# Designing a minibinder for a PadR family transcriptional regulator

Target, a PadR family transcriptional regulator: MNLSKDLMAASSTPIVLGVIAEGETYGYEIVKRVEELSGGILTWTDGMMYPLLHRLEKQGYLVARWRLADSGRKRKYYAITDLGKQAILEQRQQWRVINNALNTLWNNPYDFQPA

Starting binder: GTEDLDRFIAVNARQARAGGSRYWGEAYRAFSRVRRRIDSGESSEEEIERLYEAASHFFFAAFFFILDARLPDQ

Backbone model:
Amino acid sequence: MNLSKDLMAASSTPIVLGVIAEGETYGYEIVKRVEELSGGILTWTDGMMYPLLHRLEKQGYLVARWRLADSGRKRKYYAITDLGKQAILEQRQQWRVINNALNTLWNNPYDFQPA
Amino acid sequence: GTEDLDRFIAVNARQARAGGSRYWGEAYRAFSRVRRRIDSGESSEEEIERLYEAASHFFFAAFFFILDARLPDQ
Repeated sequence: MNLSKDLMAASSTPIVLGVIAEGETYGYEIVKRVEELSGGILTWTDGMMYPLLHRLEKQGYLVARWRLADSGRKRKYYAITDLGKQAILEQRQQWRVINNALNTLWNNPYDFQPA
Repeated sequence: GTEDLDRFIAVNARQARAGGSRYWGEAYRAFSRVRRRIDSGESSEEEIERLYEAASHFFFAAFFFILDARLPDQ
């Protein structure tokens, strides 16, 4: 039983911004972090991740620089901007509204018959 | 068939115990409800799919709010 692709696409921006807000990082490390946080449920590809990172950088939500990673390889590191943090807060509020509505519907007593 | 669901339940329970966002607890309960409905055998496949989709919304909300606990409030 797999998660919805439409829901995953809608959630990918705030998840990526949120991971980068934990600390400056690069694409491979973001994929690993998302997989860790989801217990292996979310396994994103480079084809999904890098176009999103480029778009977020152009929108001003991220800034990037080249650095040597711990491996000695040169990587493009991303850091979140204040505009990016604001985008997280806006997305969080939208999801809170949806979750509250779903939680109300799921706990509606008219559909519940206790044992 | 229920291996992914059981993994989701375990992940969300672990995150809820770690003191994260309240949404981990909501996701845990939502996926557990799906599991109970499968186990009862009384729900159609379509009903199970709709419940699973709704539970997935709680999971993604929990994911978004893990970072809320790590951002400064000031």

All structures and binding outcomes here are computed predictions, not measurements.

## 1. Arg33Asp

Binder Arg33 lies in helix 2, its contacts unknown because the starting design cannot be placed reliably on the target. Is Arg33Asp a predicted improvement over this baseline?

Result: No, it's on par. Reversing the charge leaves the placement uncertain, and the baseline stands.

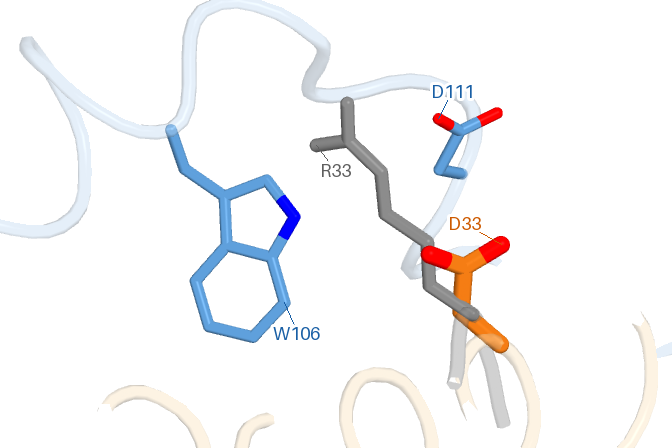
Arg33Asp near target Trp106 and Asp111, with the old side chain gray, the new one orange and target residues blue. Throughout, dashed lines are the polar contacts of just the one model drawn; some don't hold up in repeat predictions, and the text doesn't count them.

## 2. Arg33Pro

At the same position, does Arg33Pro compromise predicted binding?

Result: Yes, it does, so arginine stays. There are no reliable contacts to interpret, but proline may disrupt helix 2.

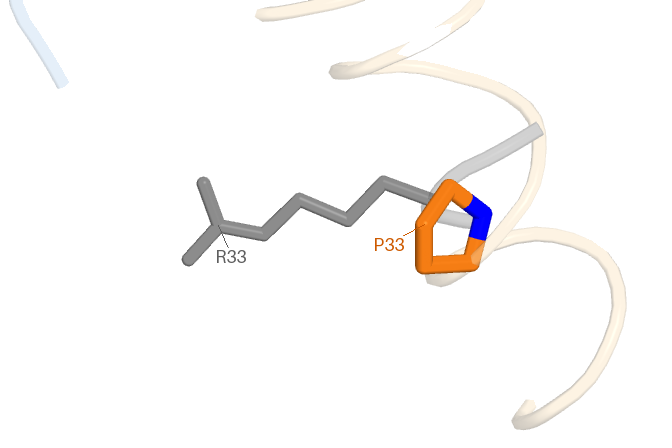
Arg33Pro, with the old binder overlaid on the new pose and no target residue close enough to draw.

## 3. Ile66Thr

Binder Ile66 sits in helix 3, its partners also unknown. Is predicted binding diminished in the Ile66Thr mutant?

Result: No; it is enhanced, and this becomes the baseline. Thr66 makes no consistent target contact, so direct interactions don't explain the gain.

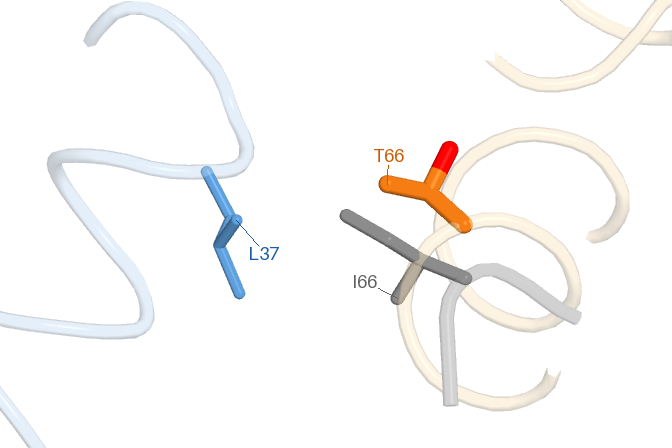
Ile66Thr with target Leu37.

## 4. Asp4Leu+Phe8Leu

In binder helix 1, Asp4 grazes target Met1 and Asn2, while Phe8 rests against target Leu3 and Ile41. Is Asp4Leu+Phe8Leu expected to improve binding?

Result: Yes, it's a predicted improvement, and both substitutions are kept. Both leucines meet target Ile41, and Leu4 also meets target Asn2, though some contacts elsewhere disappear. A nonpolar cover probably suits that isoleucine, but neither substitution can be credited alone.

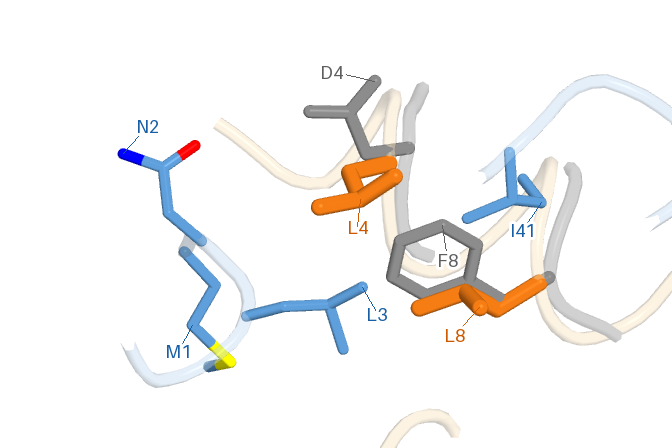
Asp4Leu+Phe8Leu with target Met1, Asn2, Leu3 and Ile41.

## 5. Asp68Thr

Asp68, in binder helix 3, forms a salt bridge with target Arg92. Does Asp68Thr compromise modelled binding?

Result: No, it's a large predicted improvement and the new baseline. Thr68 hydrogen-bonds to target Arg92 and touches target Ile88, while binder Asp73 takes over the salt bridge. Threonine's hydroxyl and methyl groups likely suit this half-polar, half-greasy spot.

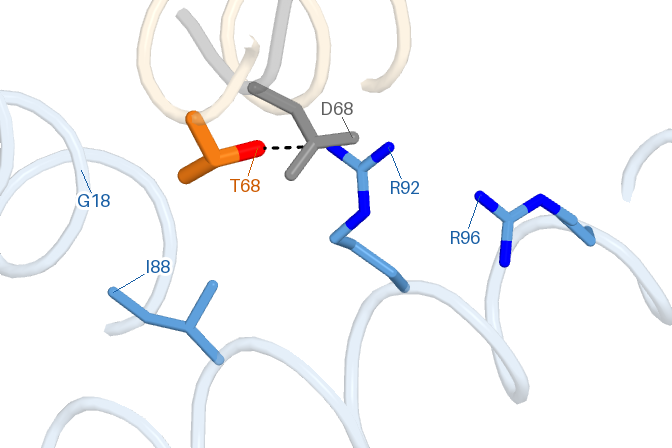
Asp68Thr with target Gly18, Ile88, Arg92 and Arg96.

## 6. Arg33Asp

Binder Arg33 now lies against target Trp106 and hydrogen-bonds to its backbone. Is computed binding diminished by Arg33Asp on this baseline?

Result: No, it is about the same, and arginine stays. Aspartate also touches and hydrogen-bonds to the tryptophan, perhaps making an even trade.

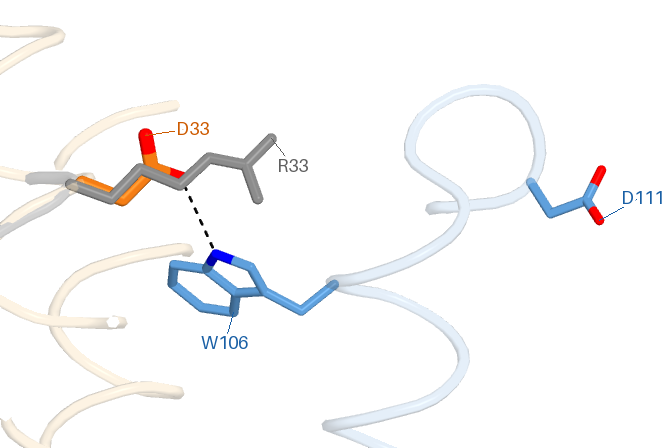
Arg33Asp with target Trp106 and Asp111.

## 7. Phe63Ile

Phe63, in binder helix 3, contacts target Ile15, Val34, Leu37, Ser38 and Leu42. Is Phe63Ile a predicted improvement?

Result: Yes, and it is carried forward. Ile63 retains only target Ile15, but binder Phe59 gains target Ser38 and Ile41, and binder Phe64 gains target Ile15. The smaller side chain may let its neighbors settle closer.

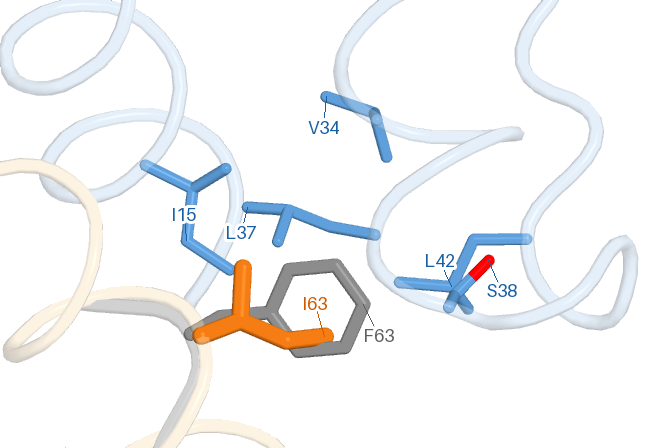
Phe63Ile with target Ile15, Val34, Leu37, Ser38 and Leu42.

## 8. Ala61Phe+Thr68Asp

In binder helix 3, Ala61 touches target Trp95, and Thr68 engages target Ile88 and Arg92. Does Ala61Phe+Thr68Asp compromise predicted binding?

Result: Yes, and the pair is dropped. Phe61 adds target Ile98, Asn99 and Leu102, while Asp68 regains its salt bridge but loses target Ile88. Undoing mutant 5 plausibly explains the decline, leaving Phe61's own effect unknown.

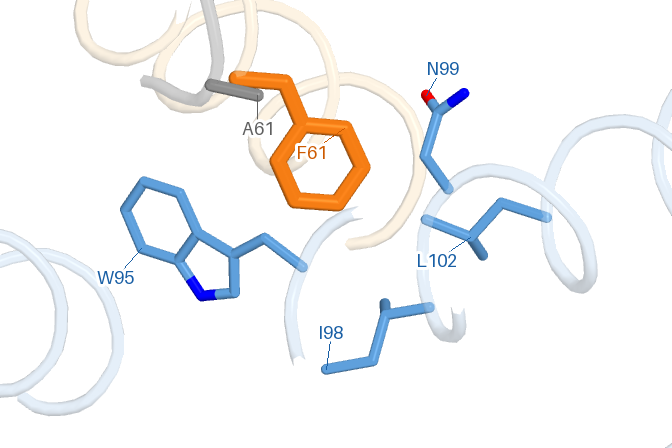
Ala61Phe with target Trp95, Ile98, Asn99 and Leu102.

## 9. Ser56Leu+Phe64Asp

On the same helix, Ser56 skims target Leu3 and Leu7, and Phe64 lies among target Pro14, Ile15, Ile88, Gln91, Arg92 and Trp95. Is modelled binding diminished in the Ser56Leu+Phe64Asp mutant?

Result: Yes, greatly, so the baseline stands. Leu56 makes only glancing contacts, Asp64 keeps only target Trp95, and binder Thr68 loses a hydrogen bond to target Arg92. Replacing a ring with a charge in a largely nonpolar pocket is probably costly, though neither substitution is tested alone.

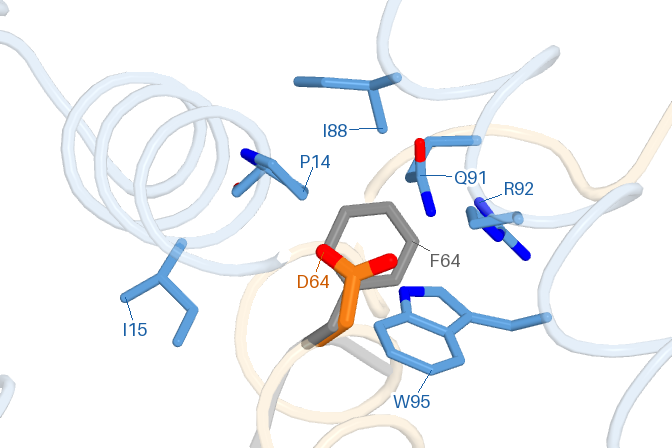
Phe64Asp with target Pro14, Ile15, Ile88, Gln91, Arg92 and Trp95.

## 10. Leu67Gln

Leu67, in binder helix 3, touches the target's Ile15, Gly18, Val19, Glu22, Arg33 and Leu37. Is Leu67Gln expected to improve on the baseline?

Result: No, it's a large predicted step backward, and leucine stays. Gln67 retains only target Gly18, Val19 and Leu37, and binder Val11 and Trp24 lose contacts too. A polar amide likely fits this greasy patch poorly.

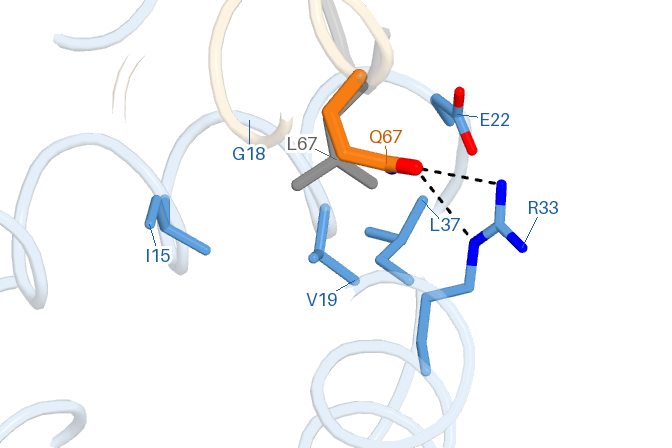
Leu67Gln with target Ile15, Gly18, Val19, Glu22, Arg33 and Leu37.

## 11. Tyr52His

Tyr52, in binder helix 3, lies along target Met1, Asn2 and Leu3. Does Tyr52His compromise computed binding?

Result: No, it roughly matches the baseline, which stays. His52 keeps only target Met1, but binder Leu8 and Ile48 pick up target Leu3 and Met1, respectively, possibly compensating.

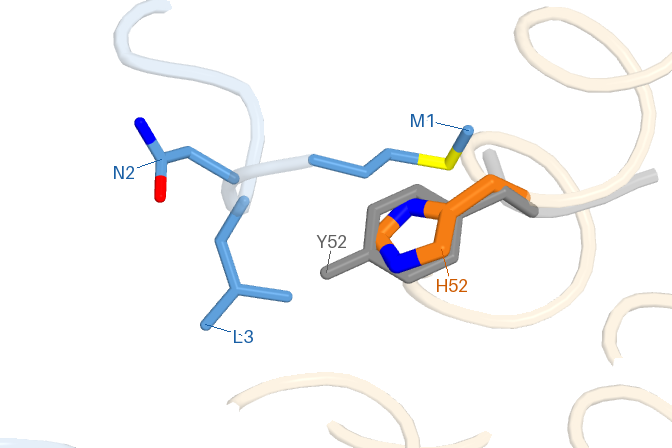
Tyr52His with target Met1, Asn2 and Leu3.

## 12. Asp73Ser

Asp73, in the binder's tail, forms salt bridges with target Arg92 and Arg96. Is predicted binding diminished in the Asp73Ser mutant?

Result: No, it is essentially unchanged, and the baseline stands. Ser73 has no lasting target contact, suggesting that these bridges add little, as is common for charges exposed to water.

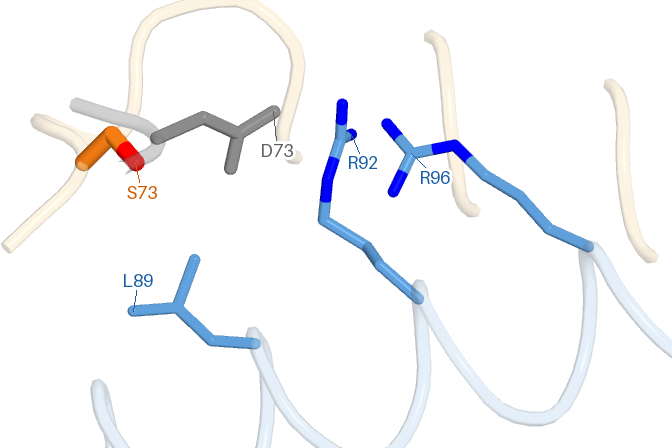
Asp73Ser with target Leu89, Arg92 and Arg96.

## 13. Arg33Tyr

Binder Arg33 still hydrogen-bonds to the backbone of target Trp106. Is Arg33Tyr a predicted improvement?

Result: No, it's on par and is not kept. The ring leans on target Trp106 and Pro109, perhaps offsetting the lost hydrogen bond.

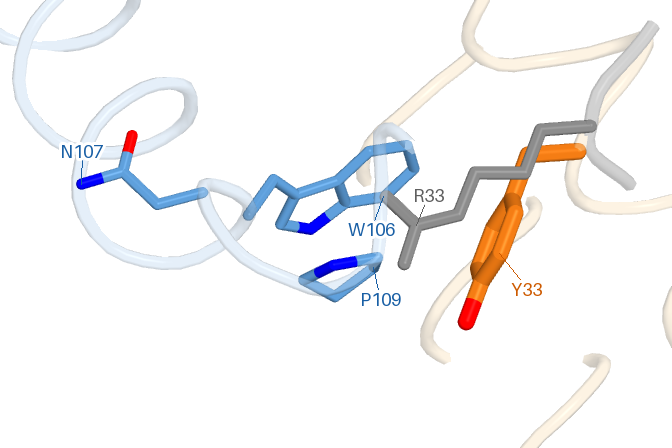
Arg33Tyr with target Trp106, Asn107 and Pro109.

## 14. Ile63Trp+Leu71Phe

Binder Ile63 touches target Ile15, and Leu71, in the binder's tail, touches target Lys85 and Ile88. Does Ile63Trp+Leu71Phe compromise modelled binding?

Result: Yes, severely, and both are discarded. Trp63 recovers the partners Phe63 had, and Phe71 adds target Ala21, Leu89 and Arg92. However, binder Gln15 and Trp24 lose target Leu37, and binder Phe59 loses target Ile41. Bulk at position 63 may push neighbors away, consistent with mutant 7, but Phe71 could share the blame.

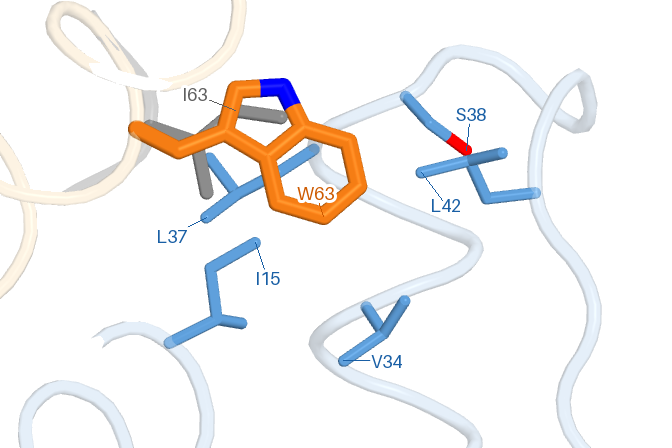
Ile63Trp with target Ile15, Val34, Leu37, Ser38 and Leu42.

## 15. Leu4Phe

Leu4, in binder helix 1, rests on target Asn2 and Ile41. Is computed binding diminished in the Leu4Phe mutant?

Result: No, it holds about level, and leucine stays. Phe4 keeps both partners and adds target Leu3, suggesting that either nonpolar side chain suffices.

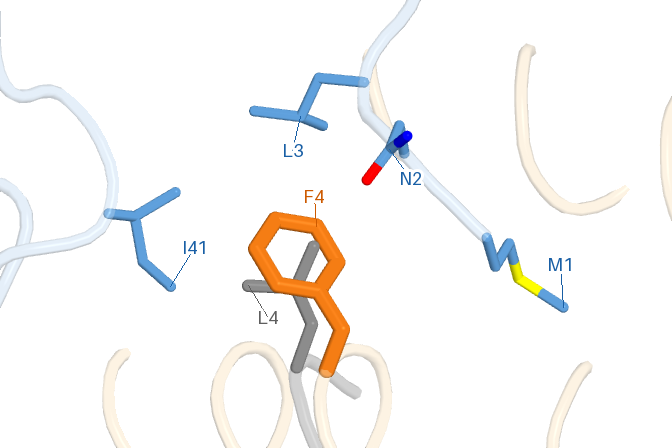
Leu4Phe with target Met1, Asn2, Leu3 and Ile41.

## 16. Tyr23Glu+Arg33Met

In binder helix 2, Tyr23 lies against target Asn99, and Arg33 bonds to the backbone of target Trp106. Is Tyr23Glu+Arg33Met a predicted improvement?

Result: No, it's on par, and neither is kept. Glu23 only brushes target Asn99, while Met33 meets target Trp106 and Phe112. Both positions seem tolerant, although opposing effects could cancel.

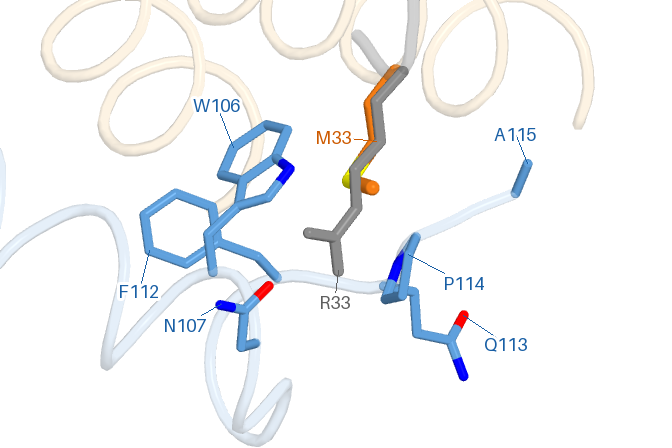
Arg33Met with nearby target residues, including Trp106 and Phe112.

## 17. Tyr23Gln

Binder Tyr23 again starts against target Asn99. Does Tyr23Gln compromise predicted binding?

Result: No, it about matches the baseline, which stays. Gln23 scarcely reaches that asparagine, so the ring's contact probably matters little.

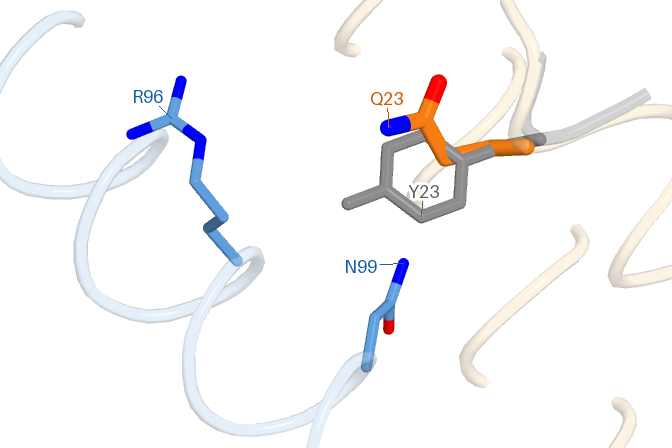
Tyr23Gln with target Arg96 and Asn99.

## What the predictions favor

The best design carries Asp4Leu+Phe8Leu+Phe63Ile+Ile66Thr+Asp68Thr. It has a confidently modelled interface and is predicted to bind far better than the start.

Final binder: GTELLDRLIAVNARQARAGGSRYWGEAYRAFSRVRRRIDSGESSEEEIERLYEAASHFFFAAIFFTLTARLPDQ

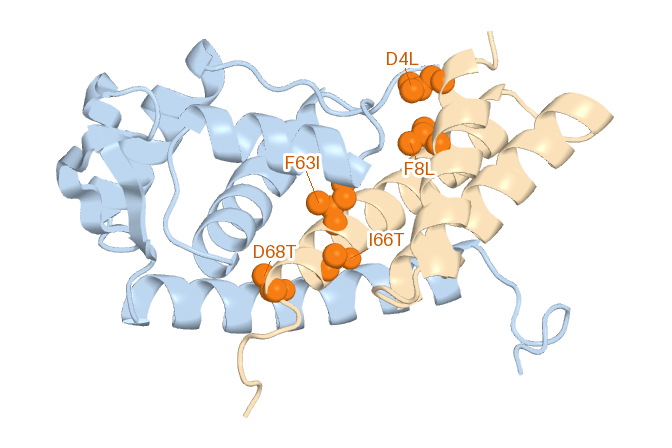
The final complex, with the target pale blue, the binder pale orange and side chains that differ from the start as orange spheres.

The predictions favor a nonpolar face on binder helix 3. It places Phe60 against target Leu7, Met8 and Trp95, Phe64 among target Ile15, Ile88 and Trp95, and Leu67 against target Val19 and Leu37. Binder position 63 does better with isoleucine than phenylalanine, and position 68 with threonine, which serves both target Ile88 and Arg92, than aspartate. Nonpolar side chains at binder positions 4 and 8 cover target Ile41, and binder Thr66 helps without a clear contact. Binder positions 23, 33, 52 and 73 appear more forgiving.

The predictions argue against proline at binder position 33 and a polar side chain at 67. With less certainty, because the evidence comes from paired substitutions, they also argue against a charge at 64 and against enlarging 63 and 71 together, even when the larger side chains touch more of the target.